A glutamate at the end of a helix stood out in this site on a ComFB family late competence development protein from Tepidibacter. In the starting complex, arginines from the heavy chain of an antibody Fv converged on it, while the light chain lay along another helix. All structures and outcomes here were predictions, with no affinity measurements behind them.

Target sequence: MNELKNYMEDLVDIHLNKLLEEYKDVCKCNRCILDIKAMALNNLKPRYGVTQRGNLFIRIDESTNESNVKIISEIIKAIEKVSKNPHGGDE

Starting Fv: VH: EVQLQQSGVELVRAGSSVKMSCKASGYTITNYRINWVKQRPGQGLEWIGYNDPGTGKTAYNEKFKGKTTLTVDKSSSTAYMQLRSLTSEDSAVYFCARRAPGHSPRSFDYWGQGTTLTVSS VL: DIQMTQIPSSLSASLGDRVSISCRASQDISDLLNWYQQKPDGTIKLLIYFADKLISGVPSRFSGSGSGTDYSLTISNLEQEDIATYFCQQGLQYPITFGGGTKLEIK

A model of the two together, with the target as the first chain:
């Protein structure tokens, strides 16, 4: 089964989970977590690939991938913004 | 009010060990990492490491691994830093500092008053 | 490790003056920059986080600016109580690193 996958979503998940261990007073409700992820992803270059029959086939050009540092910085910035108006603004 | 009260001046001989304290009050210690920072005369600030009282995790700057041990006693809300095999390079003021709440960029919002360590040869 | 370079290392100015302190990071730190004040008695306070956000109770004559690798702290209308050493600090990654400090004196 072929499917399109954005690997940046996985990278953001990995780094966000680590950061949430440190950022203990950040709201972890589903809405806040999705808002953080969406905000971070919208400021990062996507990394799309295609899987085929469970095997990964990626056509990669020589364009630069964003470093872990950039991913981490966008997540921290997203945490700050969401924490100021949590739950999507719902009370 | 949040306070970090550090132990007093230490004068020790080279080769020995010292353990200094940082007593936290006015907040729930398990919700915040306690960081330690070194300041030698005429030099800047160096981050030593942190202890996370809530998880028990400790992290060190590579420069200070083997030199330092960071611990916490949750029942007394007191963090400790032990320095071993002291040399004159360890003479400095040592600060404890609280890692600010989670939406900050790893800032230190409250600092202890500092403990002055003098190592004599 | 991210190196933080502060300029100048010392600064002498008059009451009422406006001064600026420069802080440069060895890589883009995306506004994850904090500023601290160390008074002559050695006590340290956080002044600014996220490059330009003032901590509650910090006088408005303090301001932060910059982006990317280049940041500054500006103090307008200097007062006697501003005699201190000022440090920048990056919050992007461990190990946490500080600038070398800027000692401010009022002549």
């Amino acid at each position: 089964m072929n499917e399109l996958k954005n690997y940046m979503e996985d990278l953001v998940d990995i780094h966000l989970n680590k950061l949430l261990e440190e950022y203990k007073d950040v709201c972890k409700c589903n809405r806040c977590i999705l808002d953080i992820k969406a905000m971070a992803l919208n400021n990062l270059k996507p990394r799309y690939g295609v899987t085929q029959r469970g095997n990964l086939f990626i056509r990669i050009d020589e364009s630069t991938n964003e470093s872990n540092v950039k991913i981490i910085s966008e997540i921290i910035k997203a945490i700050e913004k969401v924490s100021k108006n949590p739950h999507g603004g719902d009370e | 009010e949040v306070q970090l009260q550090q132990s007093g001046v230490e004068l020790v001989r080279a080769g020995s060990s010292v353990k200094m304290s940082c007593k936290a009050s006015g907040y729930t210690i398990t919700n915040y990492r306690i960081n330690w920072v070194k300041q030698r005369p005429g030099q800047g600030l160096e981050w030593i490491g942190y202890n996370d009282p809530g998880t028990g995790k400790t992290a060190y700057n590579e420069k200070f691994k083997g030199k330092t041990t960071l611990t916490v006693d949750k029942s007394s809300s007191t963090a400790y830093m032990q320095l071993r095999s002291l040399t004159s390079e360890d003479s400095a003021v040592y600060f404890c500092a609280r890692r600010a709440p989670g939406h900050s960029p790893r800032s230190f919002d409250y600092w202890g008053q500092g403990t002055t360590l003098t190592v004599s040869s | 490790d991210i190196q933080m370079t502060q300029i100048p290392s010392s600064l002498s100015a008059s009451l009422g003056d406006r001064v600026s302190i420069s802080c440069r990071a060895s890589q883009d730190i995306s506004d994850l920059l904090n500023w601290y004040q160390q008074k002559p008695d050695g006590t340290i306070k956080l002044l600014i986080y996220f490059a330009d956000k003032l901590i509650s109770g910090v006088p408005s004559r303090f301001s932060g600016s910059g982006s990317g690798t280049d940041y500054s702290l500006t103090i307008s209308n200097l007062e006697q109580e501003d005699i201190a050493t000022y440090f920048c600090q990056q919050g992007l990654q461990y190990p946490i690193t500080f600038g070398g400090g800027t000692k401010l004196e009022i002549k």

Numbering ran sequentially along each chain. The prefixes H: and L: mark the binder's heavy and light chains, and unprefixed residues belong to the target. The glutamate was Glu22, salt-bridged to H:Arg33, H:Arg99 and H:Arg106, and followed by a loop running from Tyr23 to Val26. The light chain met the helical face between Val69 and Glu80. Each candidate was built on, and compared with, the best design so far, called the template.

With leucine in place of H:Gly54, the first candidate was predicted to bind less readily. The glycine, in CDR-H2, had only grazed Lys24. Leucine offered that lysine's charged tip no polar partner, but the complex could not be modelled with confidence, so the cause stayed uncertain.

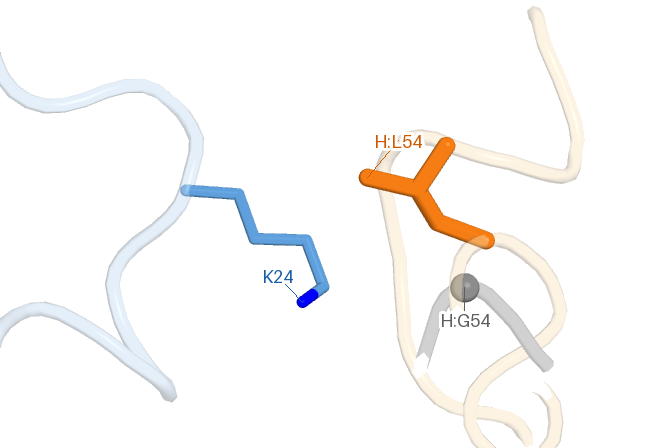
Leucine in place of H:Gly54 near Lys24, with the old side chain gray, the new one orange and target residues blue, as in all the close-ups. Here and below, any dashes link polar atoms that lie close in one sampled model; the text counts only contacts that most of the models share.

Carrying tyrosine in place of H:Arg33 and glutamate in place of L:Asp31, the binder was expected to attach more firmly. The tyrosine, in CDR-H1, still rested against Glu22, giving up a salt bridge that the other arginines perhaps made dispensable. In CDR-L1, the longer glutamate formed a salt bridge with Lys77, where aspartate had made no lasting contact. H:His103 also settled against Glu80, and L:Ser30 gained a backbone hydrogen bond to Lys77. Both substitutions entered the template.

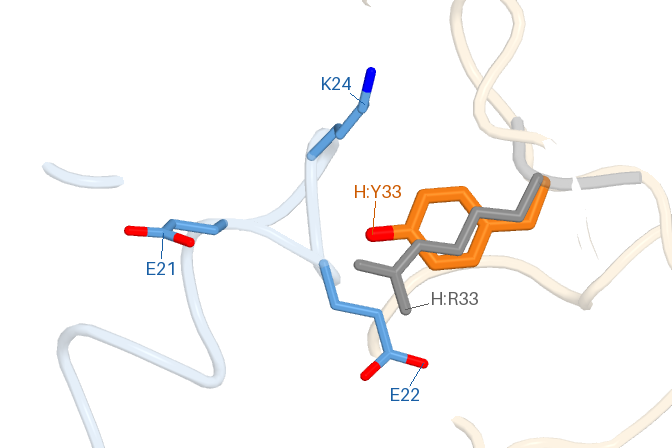
Tyrosine in place of H:Arg33, with Glu21, Glu22 and Lys24.

By the model's reckoning, lysine in place of H:Asn31 with serine in place of H:Gly54 made a stronger binder. Position 31 only brushed Lys24 before and after, but the serine lay against Lys24 and hydrogen-bonded to it, and H:Tyr32 came to rest on Asp25. A small hydroxyl suited the lysine's amine, although its effect was not separated from that of H:Lys31. The pair was carried forward.

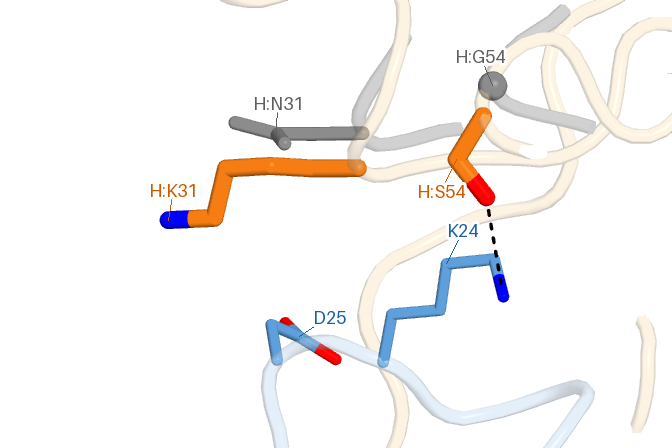
Serine in place of H:Gly54 and lysine in place of H:Asn31, with Lys24 and Asp25.

The candidate with phenylalanine in place of H:Tyr32 and arginine in place of H:Tyr33 showed a loss in predicted affinity. The phenylalanine kept only a glancing contact with Asp25. The arginine restored the original salt bridge to Glu22, and H:Arg99 gained a hydrogen bond to Tyr23, yet these additions did not save the pair.

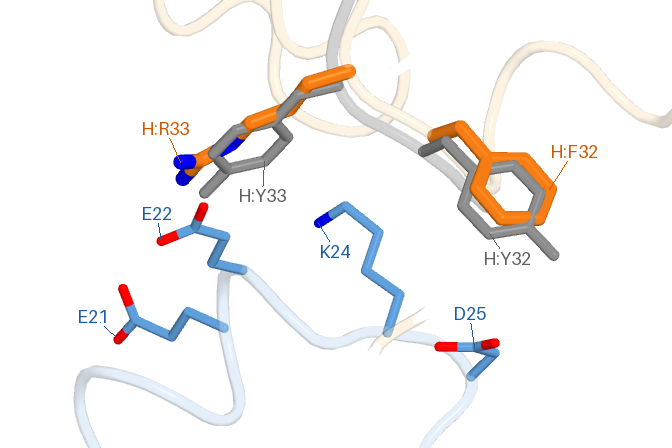
Arginine in place of H:Tyr33 and phenylalanine in place of H:Tyr32, with Glu21, Glu22, Lys24 and Asp25.

The predicted effect of methionine in place of H:Tyr33 and arginine in place of L:Asp28 was weaker binding. Methionine still leaned on Glu22, and L:Arg28 skimmed Val69 as aspartate had. H:Arg99 gained a hydrogen bond to Tyr23, but H:Tyr32 lost its packing against Asp25, as did H:Arg106 against Glu22. A flexible chain may have supported these neighbours less well than a ring.

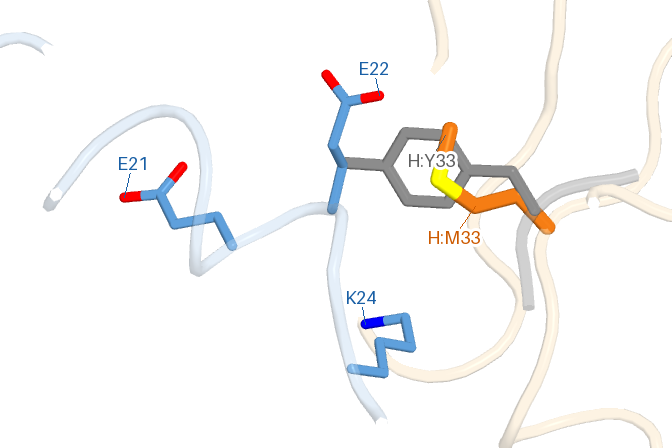
Methionine in place of H:Tyr33, with Glu21, Glu22 and Lys24.

Given phenylalanine in place of H:Tyr32, proline in place of H:Ser104, threonine in place of H:Pro105 and proline in place of L:Ser30, the binder was predicted to bind far less readily. H:Pro104 kept the backbone hydrogen bond to Tyr23, but H:Phe32 left Asp25 and H:Thr105 lost the light touch on Tyr23 and Ile76. L:Pro30 lay against Val69 and Ser73, without the backbone bond to Lys77. Both CDR-H3 arginines stopped packing against Glu22, so moving prolines may have distorted the loops.

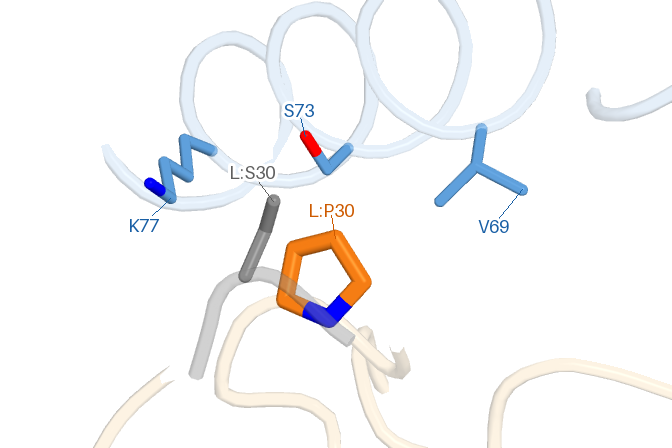
Proline in place of L:Ser30, with Val69, Ser73 and Lys77.

Carrying only phenylalanine in place of H:Tyr32, the binder was expected to attach about as firmly as the template, which was retained. The ring stayed against Asp25, though L:Ser30 lost its bond to Lys77. The hydroxyl therefore seemed unnecessary, which pointed to arginine at H:33 as the likelier liability in the earlier pair.

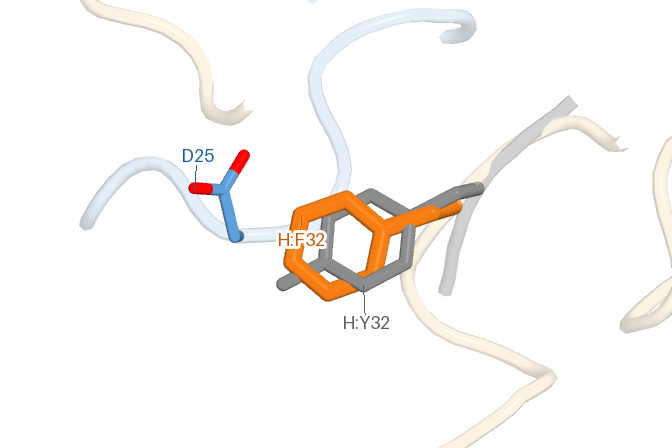
Phenylalanine in place of H:Tyr32, with Asp25.

The model judged valine in place of H:His103 to give a weaker binder. From CDR-H3, valine kept the contact with Glu80 and added Ile79, while H:Arg99 bonded to the backbone of Glu22. However, H:Tyr32 came off Asp25. The branched side chain may have shifted the loop at a cost greater than its hydrophobic gain.

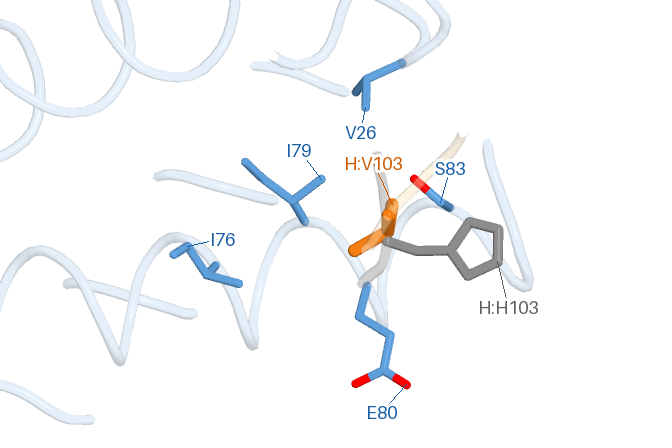
Valine in place of H:His103, with Val26, Ile76, Ile79, Glu80 and Ser83.

Tyrosine in place of L:Phe50 brought a loss in predicted affinity. The phenylalanine, in CDR-L2, had covered Ile76, Lys77 and Glu80, whereas tyrosine held only Glu80. H:Tyr32 and H:His103 also lost their packing. The added hydroxyl presumably fitted poorly on a surface formed by isoleucine and the hydrocarbon stems of charged residues.

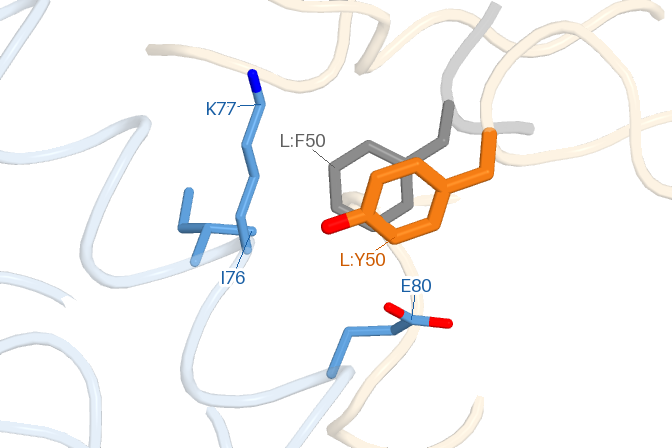
Tyrosine in place of L:Phe50, with Ile76, Lys77 and Glu80.

The computed effect of leucine in place of both H:Arg99 and H:Arg106 was much weaker binding. Both arginines had been salt-bridged to Glu22, and H:Arg99 had also lain against Tyr23. No reliable complex emerged with the leucines, consistent with Glu22 needing a positive partner, though the arginines' separate roles were unresolved.

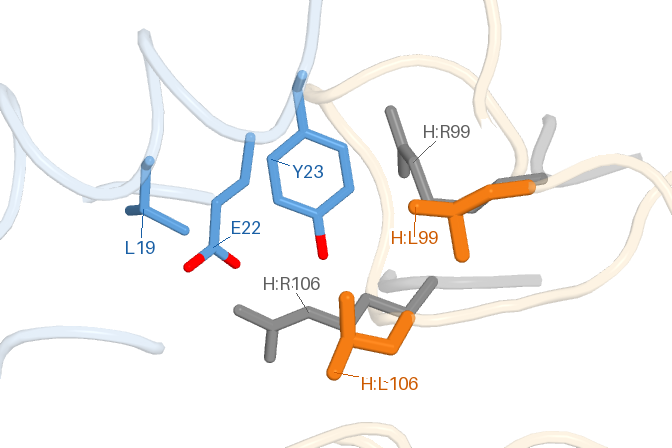
Leucine in place of H:Arg99 and H:Arg106, with Leu19, Glu22 and Tyr23.

With phenylalanine in place of H:Tyr32, glycine in place of H:His103, arginine in place of L:Lys53 and valine in place of L:Ile55, the binder was predicted to bind more readily. H:Phe32 stayed on Asp25, and L:55 remained out of contact. Glycine traded packing against Glu80 for light touches across Tyr23, Val26, Ile76, Ile79 and Glu80, perhaps letting the loop sit closer. L:Arg53 formed a salt bridge with Glu80, which lysine had scarcely reached, while H:Arg106 lost its packing against Glu22. All four entered the template, with no single one shown to be responsible.

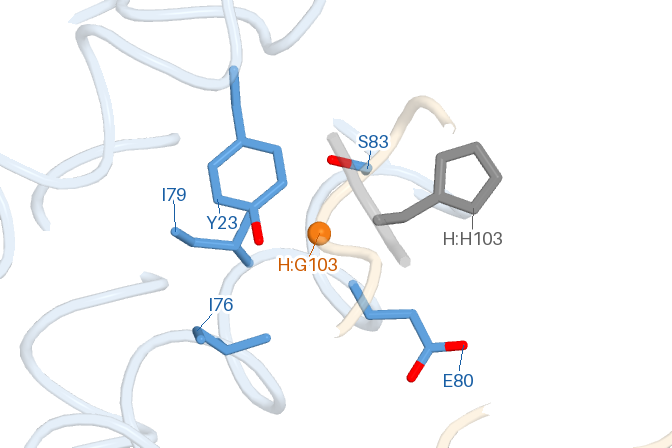
Glycine in place of H:His103, with Tyr23, Ile76, Ile79, Glu80 and Ser83.

Carrying tryptophan in place of H:Ser54 and asparagine in place of L:Tyr49, the binder was expected to hold about as firmly, and the template stood. Tryptophan replaced the hydrogen bond to Lys24 with packing, joined by H:Asp52, while framework position L:49 lost its faint contact with Glu80. Since so large a ring was tolerated, size alone seemed not to explain the earlier leucine result.

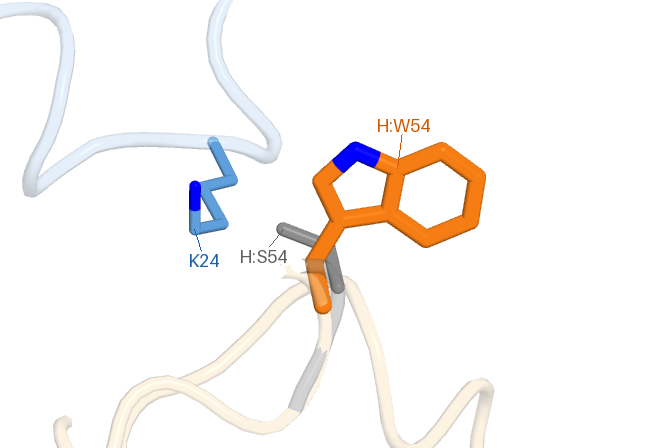
Tryptophan in place of H:Ser54, with Lys24.

By the model's reckoning, glutamine in place of H:Gly103 with tryptophan in place of L:Tyr49 made a far weaker binder. Glutamine pressed against Glu80 instead of skimming the wider surface, and the tryptophan made no lasting contact. Crowding at H:103 would fit the valine result, but the tryptophan could have contributed too.

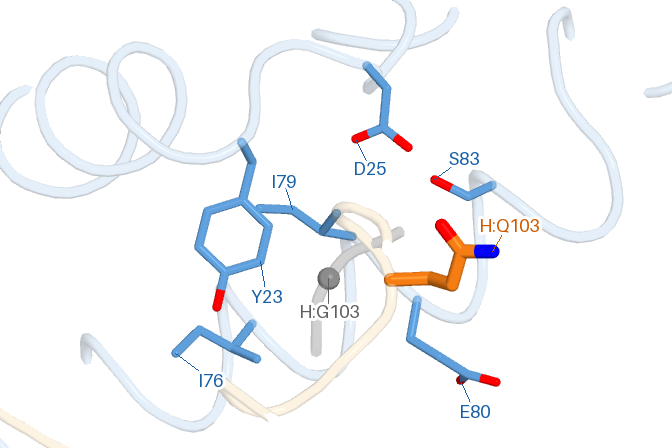
Glutamine in place of H:Gly103, with Tyr23, Asp25, Ile76, Ile79, Glu80 and Ser83.

Histidine in place of H:Phe32, tyrosine in place of H:Arg99, lysine in place of H:Pro101 and isoleucine in place of L:Tyr94 produced a large loss in predicted affinity. H:His32 left Asp25, H:Tyr99 gave up the salt bridge to Glu22 and the hold on Tyr23, and L:Ile94 lost the hydrogen bond and packing with Glu22. Backbone bonds from H:Gly102 to Asp25 and H:Ser104 to Tyr23 also vanished. New contacts, including salt bridges from H:Lys101 and H:Lys31 to Asp25, apparently could not compensate.

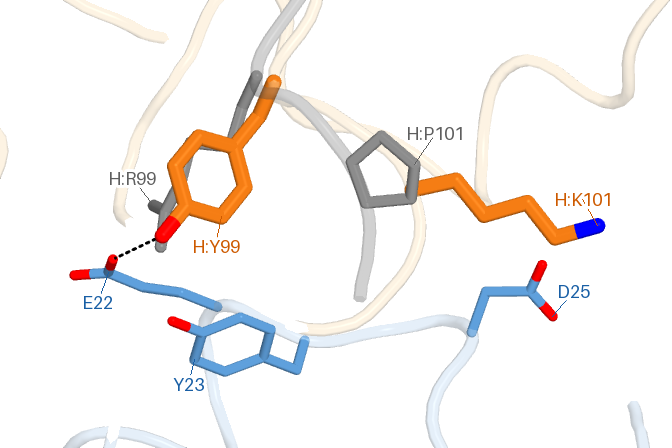
Tyrosine in place of H:Arg99 and lysine in place of H:Pro101, with Glu22, Tyr23 and Asp25.

The expected effect of glutamine in place of both H:Lys31 and H:Tyr33, serine in place of H:Pro105 and lysine in place of H:Arg106 was much weaker predicted binding. The glutamines loosened the packing against Asp25 and Glu22, respectively. H:Ser105 still brushed Ile76, and H:Lys106 kept the salt bridge to Glu22. Despite scattered new contacts, H:Ser54 and H:Ser104 lost their hydrogen bonds and L:Phe50 slipped off Glu80, suggesting that preserving the charge pair was not enough.

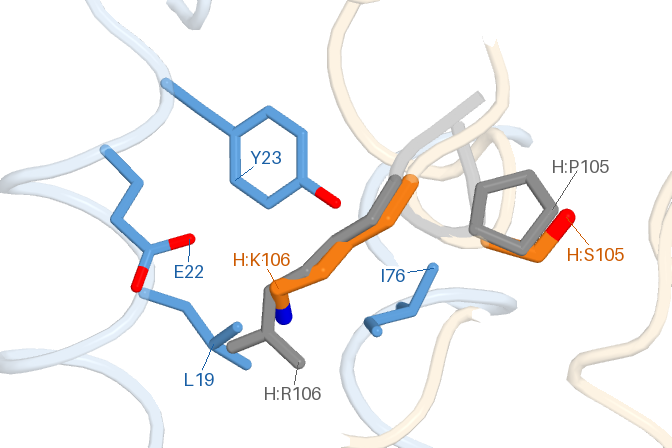
Lysine in place of H:Arg106 and serine in place of H:Pro105, with Leu19, Glu22, Tyr23 and Ile76.

With alanine in place of H:Asp109, the binder was predicted to bind more readily. Neither residue contacted the target from this CDR-H3 position, but H:Arg99 switched its salt bridge from Glu22 to Asp25, and L:Leu32 came off Ile76. Removing a nearby negative charge may have freed the arginine, an indirect effect that the contacts could not establish. The alanine joined the template.

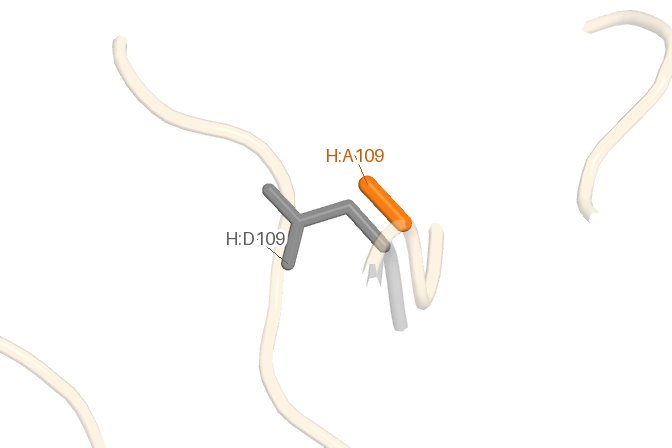
Alanine in place of H:Asp109, with no target residue close enough to be drawn.

Carrying aspartate in place of H:Thr55 and tryptophan in place of L:Tyr94, the binder was expected to attach with about equal firmness, leaving the template unchanged. H:55 stayed out of contact. In CDR-L3, tryptophan only grazed Glu22, where tyrosine had packed and hydrogen-bonded. The contacts did not explain why this cost so little.

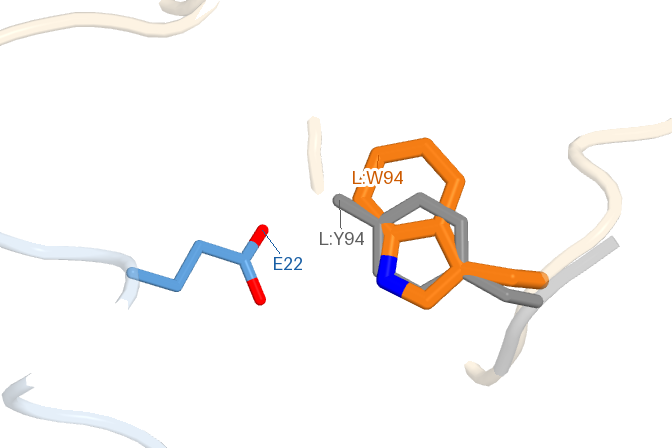
Tryptophan in place of L:Tyr94, with Glu22.

The best design was thus the template that received H:Ala109. It also carried H:Lys31, H:Phe32, H:Tyr33, H:Ser54, H:Gly103, L:Glu31, L:Arg53 and L:Val55. Its interface was modelled with confidence, and its predicted binding far exceeded that of the start.

Final Fv: VH: EVQLQQSGVELVRAGSSVKMSCKASGYTITKFYINWVKQRPGQGLEWIGYNDPSTGKTAYNEKFKGKTTLTVDKSSSTAYMQLRSLTSEDSAVYFCARRAPGGSPRSFAYWGQGTTLTVSS VL: DIQMTQIPSSLSASLGDRVSISCRASQDISELLNWYQQKPDGTIKLLIYFADRLVSGVPSRFSGSGSGTDYSLTISNLEQEDIATYFCQQGLQYPITFGGGTKLEIK

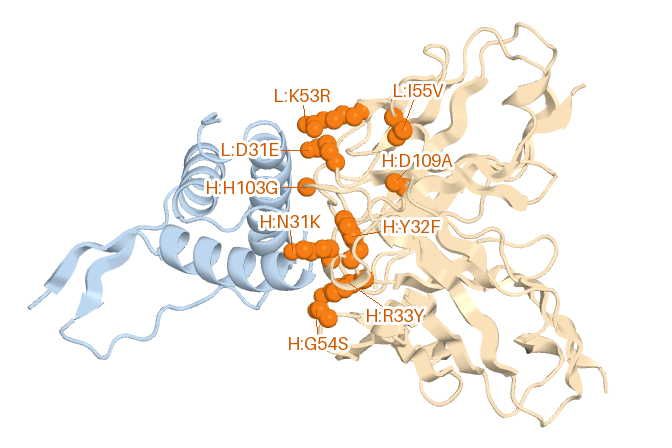
The final complex, with the target pale blue, the binder pale orange and side chains that differ from the start as orange spheres.

The predictions favored a binder that gripped both the loop after Glu22 and the helix bearing Lys77. On the heavy chain, that meant arginine at H:106 for Glu22 and at H:99 for Tyr23 and Asp25, with aromatic rings at H:32 and H:33. Lys24 was met by H:Asp52 and by serine, or possibly tryptophan, at H:54. A compact CDR-H3, with glycine at H:103, alanine at H:109 and its backbone bonds to Tyr23 and Asp25 intact, fared best. On the light chain, the favored arrangement put phenylalanine at L:50 over Ile76, flanked by glutamate at L:31 for Lys77 and arginine at L:53 for Glu80, with leucines at L:32 and L:92 along the helix and an aromatic at L:94.

The predictions disfavored leucine at H:54, valine at H:103, a hydroxyl on L:Phe50 and the joint removal of the CDR-H3 arginines. Combinations that replaced H:Tyr33 or altered the CDR-H3 prolines also fared poorly, and an extra salt bridge was no guarantee of a gain.